The site on this PepSY domain-containing protein from Chromatiaceae poses a mixed chemical problem: an exposed strand edge offers backbone hydrogen bonds, while the side chains around it range from oily to acidic. The starting design, a 90-residue minibinder, pairs its second strand with that edge and sets its second and third helices on either side.

Target: MADINAPTEVLSIKAPMGEVLEVANAHFKLQGFEVTGYDIILMTSEDTWIVYYQPFDHPRGQRGSADKKSYTVEVDKITNKVISAYYAR

Starting design: GKITVYLISPDEYDEYEEEFEEFPDSFEEAIDEAERRGVSAVAFLRIHEDKENGDIDVTIFALGKNEDSEDEAEELLEQLLSFALSILNQ

Predicted structure:
Amino acid sequence: MADINAPTEVLSIKAPMGEVLEVANAHFKLQGFEVTGYDIILMTSEDTWIVYYQPFDHPRGQRGSADKKSYTVEVDKITNKVISAYYAR
Amino acid sequence: GKITVYLISPDEYDEYEEEFEEFPDSFEEAIDEAERRGVSAVAFLRIHEDKENGDIDVTIFALGKNEDSEDEAEELLEQLLSFALSILNQ
């Protein structure tokens, strides 16, 4: 497995780079959120991309649903699929 | 819109903190979350809108805990940069 950096076009194994945000954001939007309302924090562990969405600071919290919680989407590095998603407390 | 990018080492953090008097609490929380999870690198993307002209601007920070994690921090930064470019170039 040495030198298998996917440099050849014959082996079209997609690098997971750049795709994690597409996968995580698609999930996030399906929950009814708008990405422009959040900061996006990206972290990496051994087998998992961790995408942490944190609400941008609002000067007004008087609307009934304006106080939002952070949300995490975890994406498997091998399958590039969401394996976990949850609110922070 | 404009994309501003910072790749920060741990010994440069105080320098950037002063430059960003409005350094968001969210970046501090991102660092805390990375520490709680035991990860060595973290990247932060802030989307903001110029209310006068409606431009979407993006700021990206990436931080590695030590020299061995700078490559990971660069990787995270490049993924966020690629995303930022895609949303600004629609």

All structures and outcomes here come from computation, not experiment. Each step alters the reference, the best design so far. Changed residues are the binder's, and the partners they touch are the target's.

## Step 1

Phenylalanine 27 goes to threonine, glutamate 29 to histidine, arginine 37 to leucine and phenylalanine 83 to leucine. Arg37 bonds to target Glu74 and Tyr86, and Phe83 lies against Leu21, Asn25 and Ile40.

The design ranks far worse. In a shifted pose, His29 reaches target Tyr52, but Leu37 makes no polar bonds and Leu83 keeps only Leu21. Either loss could contribute.

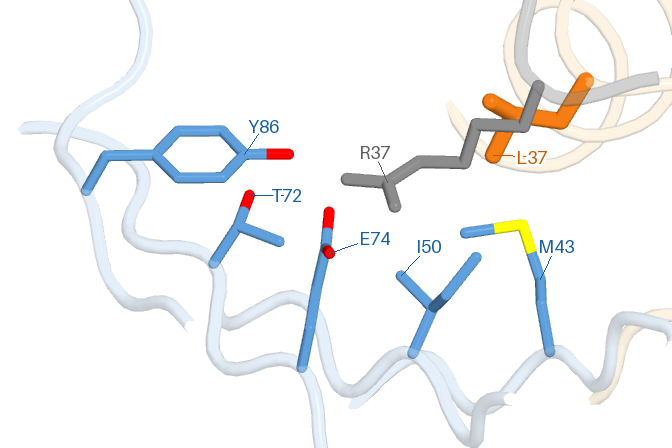
Arginine 37 to leucine near target Met43, Glu74 and Tyr86, with the old side chain gray, the new orange and the target blue. Here and below, any dashes link polar atoms that lie close in one sampled model; the discussion ignores those that don't recur across predictions.

## Step 2

Arginine 37 becomes tryptophan, glutamate 75 valine, leucine 80 tyrosine and phenylalanine 83 tyrosine. Besides the Arg37 and Phe83 contacts, Glu75 touches target Trp49 and Leu80 touches Leu21 and Leu42.

These changes are expected to hurt badly. No reliable placement emerges, so crowding by the three larger side chains is only a guess.

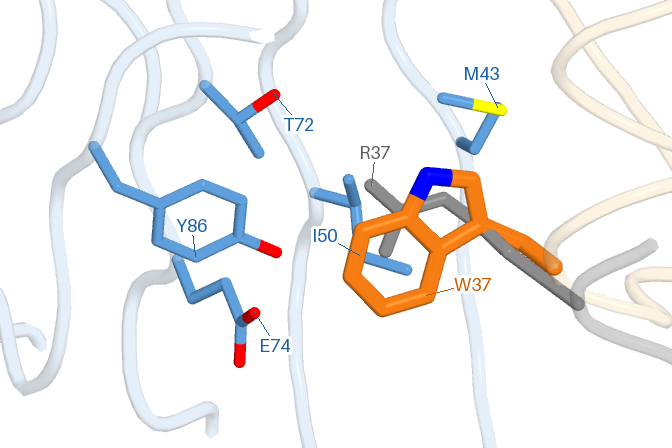
Arginine 37 to tryptophan, with target Met43, Glu74 and Tyr86.

## Step 3

The pairing strand takes alanine 41 to leucine, valine 42 to isoleucine, alanine 43 to tryptophan and isoleucine 47 to threonine. Val42 rests on target Met43, and Ala43 bonds backbone to backbone with Leu42.

Binding is less likely, by the model. Trp43 reaches target Leu21, Ile40 and Leu42, but the pose moves and binder Leu76 loses Leu42 and Met43. Added bulk may displace the third helix.

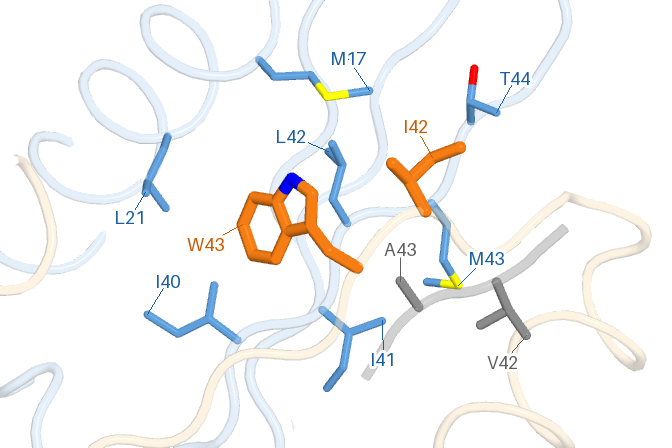
Alanine 43 to tryptophan and valine 42 to isoleucine, with target Leu21, Ile40 and Leu42.

## Step 4

Valine 42 changes to leucine, leucine 45 to proline, glutamate 75 to lysine and leucine 80 to serine. Leu45 pairs with the backbone of target Ile40, and the others touch Met43, Trp49, Leu21 and Leu42.

This variant ranks worse. All four new residues merely graze the target. Proline lacks the amide hydrogen used in strand pairing, and serine offers little oily surface.

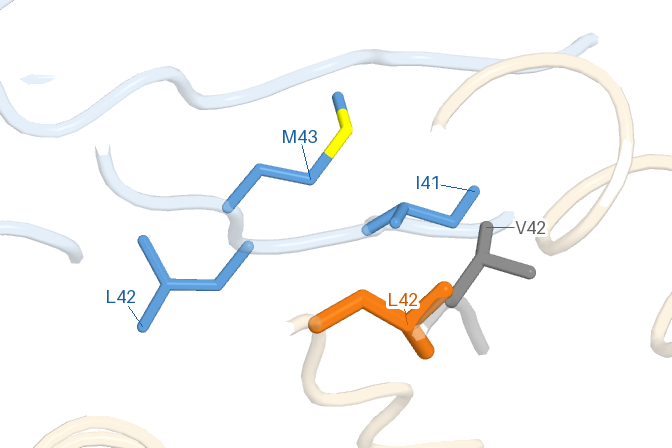
Valine 42 to leucine beside target Ile41, Leu42 and Met43.

## Step 5

The changes are glutamate 33 to glycine and alanine 41 to glycine. Glu33, on the second helix, lies against target Met43 and Tyr52, while Ala41 hardly touches.

The pair is expected to hurt. Gly33 has no lasting contact, the pose shifts, and binder Arg37 leaves Met43 and Glu74. Glycine may also loosen the helix and strand.

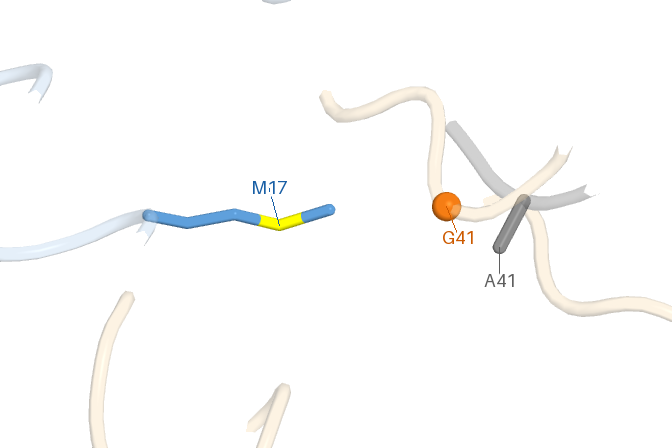
Alanine 41 to glycine near target Met17, with the old binder overlaid on the new pose.

## Step 6

Serine 26 goes to leucine, glutamate 33 to tryptophan, arginine 37 to tyrosine and isoleucine 47 to valine. Ser26 hydrogen-bonds to target Asp39 and Gln54, Glu33 meets Tyr52, and Arg37 pairs with Glu74.

By the model, the design is much less likely to bind. Trp33 and Tyr37 bond to target Tyr52 and Tyr86, but the Glu74 salt bridge and both Ser26 bonds vanish. The new packing apparently cannot compensate.

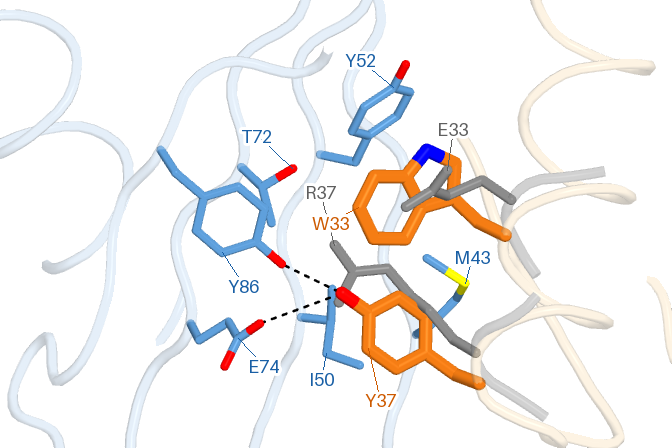
Arginine 37 to tyrosine and glutamate 33 to tryptophan, with target Tyr52, Glu74 and Tyr86.

## Step 7

Leucine 45 becomes valine, glutamate 72 tyrosine, glutamate 75 glutamine and glutamine 79 isoleucine. The old residues meet target Ile40, Thr44 and Trp49, with Gln79 also touching Met17 and Leu42.

The ranking is about the same, so the reference stays. Val45 preserves the strand pairing. Ile79 adds target Val20 and Leu21 while binder Leu80 loses Leu21, perhaps an even trade.

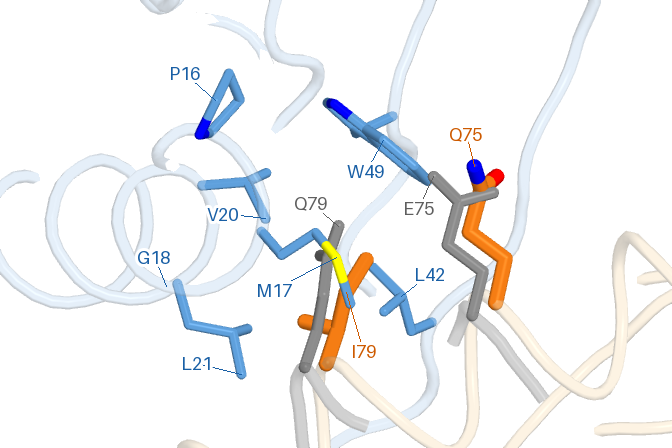
Glutamine 79 to isoleucine and glutamate 75 to glutamine, with target Met17, Leu21 and Trp49.

## Step 8

Phenylalanine 27 changes to leucine and arginine 46 to phenylalanine. Phe27 has no stable target contact, whereas Arg46 lies against Asp39 and Phe56.

The result ranks far worse. The pose moves, and Phe46 keeps only target Asp39, whose charge it cannot complement. Leu27 might also disturb the binder's own packing.

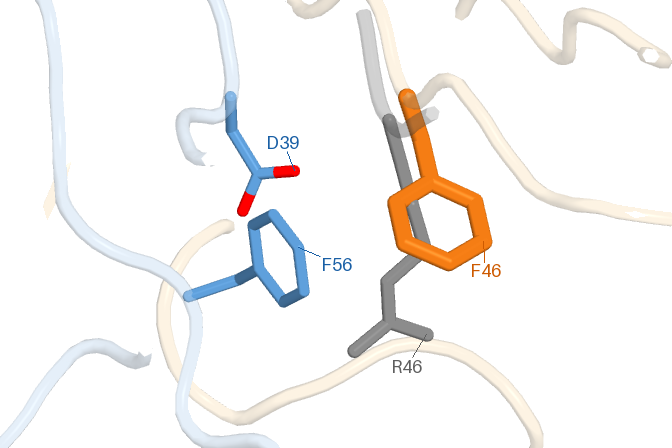
Arginine 46 to phenylalanine, with target Asp39 and Phe56.

## Step 9

This step takes alanine 43 to tyrosine and glutamate 72 to leucine. Ala43 pairs with target Leu42, and Glu72 touches Thr44.

A large drop in binding is expected. Tyr43 adds packing on target Met17 and Leu42, but the binder shifts, Leu72 loses contact and Leu76 leaves Leu42. As in step 3, a ring at position 43 may be too large.

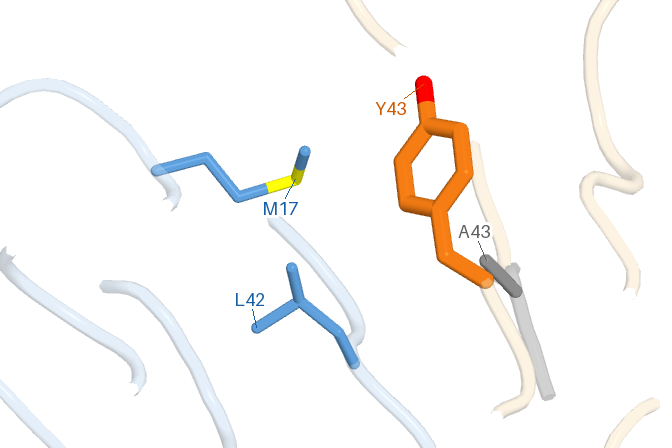
Alanine 43 to tyrosine, with target Met17 and Leu42.

## Step 10

Valine 39 goes to glutamate and phenylalanine 83 to tryptophan. Val39, in a loop, touches target Met43, and Phe83 covers Leu21, Asn25 and Ile40.

Binding becomes far less likely, by the model, and the binder's position is uncertain. A charge beside target Met43 or an oversized ring could be responsible.

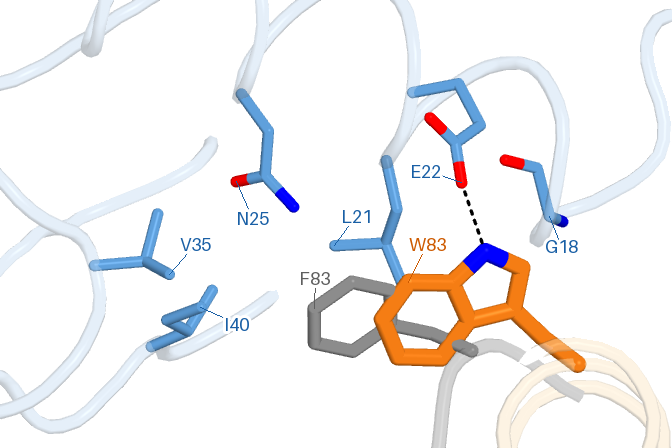
Phenylalanine 83 to tryptophan, with target Leu21, Asn25 and Ile40.

## Step 11

Threonine 4 becomes histidine and glutamate 29 arginine. Thr4 has no lasting target contact, and Glu29 only brushes Gln54.

The design ranks better and becomes the reference. In a shifted pose, Arg29 lies against target Gln54 and forms a salt bridge with Asp57. Since His4 makes no steady contact, the charge reversal is the likelier cause.

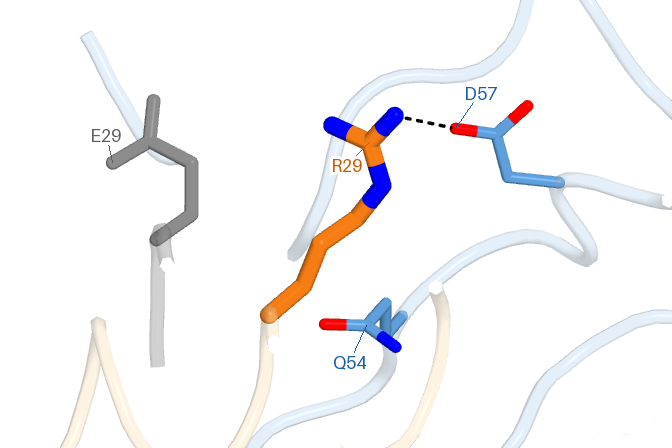
Glutamate 29 to arginine, with target Gln54 and Asp57.

## Step 12

Valine 5 changes to leucine, alanine 30 to glutamine, alanine 41 to tyrosine and valine 42 to phenylalanine. Ala30 sits against target Ile41 and Val42 against Met43.

The set is expected to hurt greatly. Gln30 moves to target Tyr52 and Phe42 to Met17 and Thr44, while binder Glu33 and Arg37 lose packing. Larger side chains probably force the altered pose.

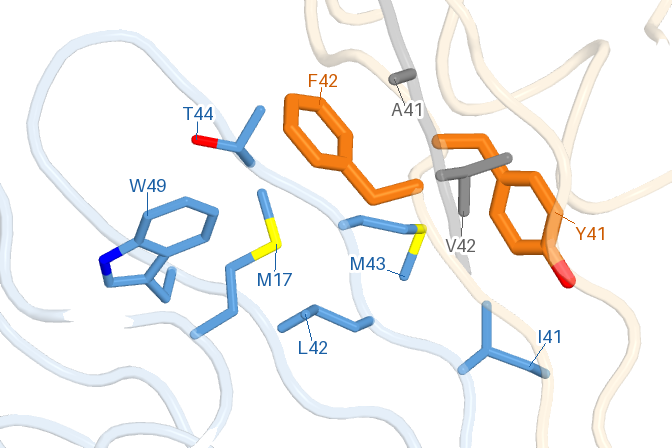
Valine 42 to phenylalanine and alanine 41 to tyrosine near target Met17, Met43 and Thr44, with the old binder overlaid on the new pose.

## Step 13

The changes are tyrosine 6 to serine, leucine 7 to isoleucine, glutamate 74 to leucine and leucine 80 to asparagine. Only Leu80 holds the target, at Leu21 and Leu42.

This design ranks worse. The pose shifts, Asn80 meets target Ala15 instead, and binder Glu72, Glu75 and Leu76 lose contacts. A polar amide likely suits the leucine patch poorly.

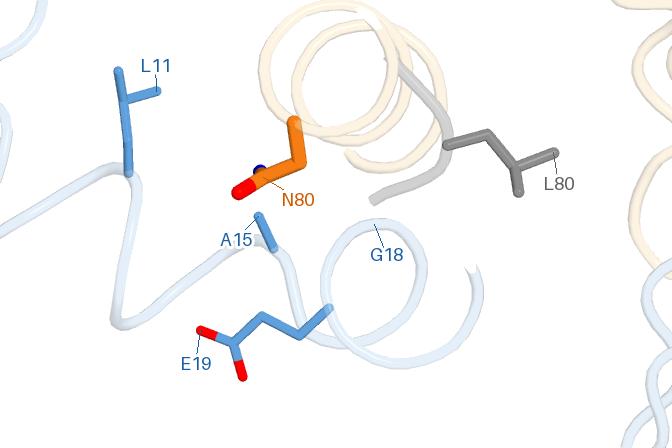
Leucine 80 to asparagine near target Ala15, with the old binder overlaid on the new pose.

## Step 14

Valine 5 goes to alanine and glutamine 79 to asparagine. Val5 has no stable target contact, and Gln79 touches Leu42 and Trp49.

Binding is about as likely as before, by the model, and neither change is kept. Asn79 gives up target Trp49 but bonds to the Gly18 backbone, and Ala5 pairs with Asp3 and Asn5. Gains and losses may cancel.

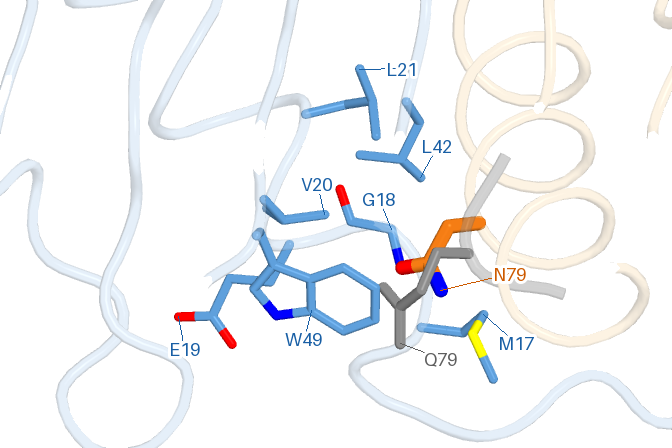
Glutamine 79 to asparagine, with target Gly18, Leu42 and Trp49.

## Step 15

Isoleucine 3 becomes phenylalanine, valine 5 isoleucine, alanine 43 valine and leucine 45 isoleucine. Ala43 and Leu45 pair with target Leu42 and Ile40.

These changes are expected to hurt. The pairing survives and gains side-chain packing, but the pose shifts and binder Val42, Glu72 and Glu75 lose contacts. Even valine may crowd position 43.

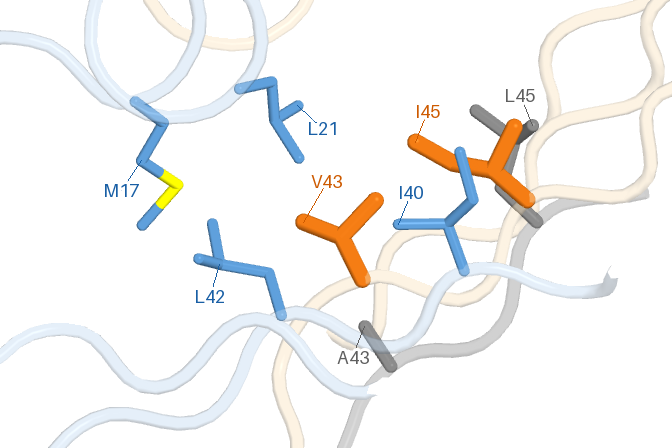
Leucine 45 to isoleucine and alanine 43 to valine, with target Leu21, Ile40 and Leu42.

## Step 16

Valine 5 changes to alanine, glutamate 78 to arginine, serine 86 to arginine and isoleucine 87 to valine. None of the four is in steady contact with the target.

The variant ranks better, and all four changes enter the reference. Arg86 forms a salt bridge with target Glu22, which binder Phe83 now also touches, while Arg78 grazes Met17. The new charge pair is a plausible cause, though it is not isolated.

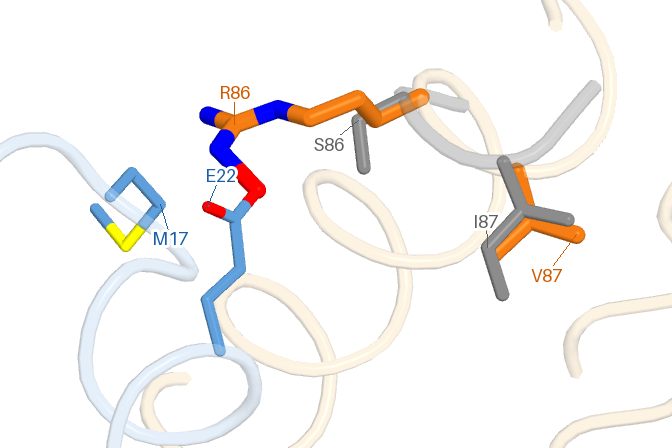
Serine 86 to arginine and isoleucine 87 to valine, with target Met17 and Glu22.

## Step 17

Glutamine 79 and leucine 80 both go to asparagine. Gln79 contacts target Met17, Gly18, Leu42 and Trp49, and Leu80 covers Leu21 and Leu42.

The model makes binding much less likely. Asn79 bonds to the target backbone, but Asn80 scarcely reaches either leucine. Since Asn79 is tolerated in step 14, losing Leu80 is the likelier cause.

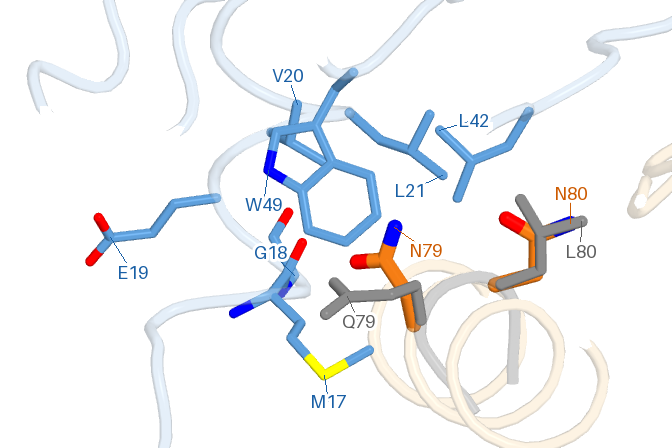
Glutamine 79 and leucine 80 to asparagine, with target Gly18, Leu21 and Leu42.

## What the predictions favor

The best design, from step 16, ranks better than the start and has a confidently predicted interface. It carries His4, Ala5, Arg29, Arg78, Arg86 and Val87.

Final design: GKIHAYLISPDEYDEYEEEFEEFPDSFERAIDEAERRGVSAVAFLRIHEDKENGDIDVTIFALGKNEDSEDEAEELLRQLLSFALRVLNQ

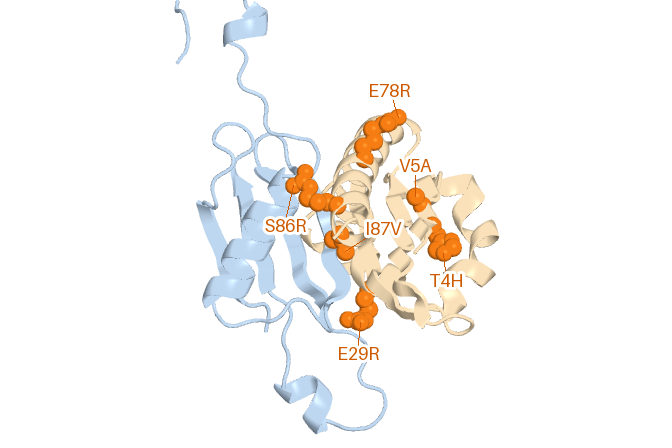
The final complex, with the target pale blue, the binder pale orange and changed side chains as orange spheres.

The predictions favor backbone pairing of binder Ala43 and Leu45 with target Leu42 and Ile40, with compact side chains at binder positions 30 and 41 to 43. Binder Leu76, Leu80 and Phe83 supply hydrophobic cover for the patch around target Leu21 and Leu42, while position 79 tolerates polar or oily residues.

At the rim, arginine is favored: binder Arg29 pairs with target Asp57, Arg46 with Asp39 and Arg86 with Glu22, and Arg37 ends up hydrogen-bonded to Thr72 and Tyr86. Because changes come in groups, these assignments remain inferences. The designs to avoid are those that enlarge Ala43, put proline in the pairing strand, make Leu80 polar, or replace Arg37, Arg46 or Phe83.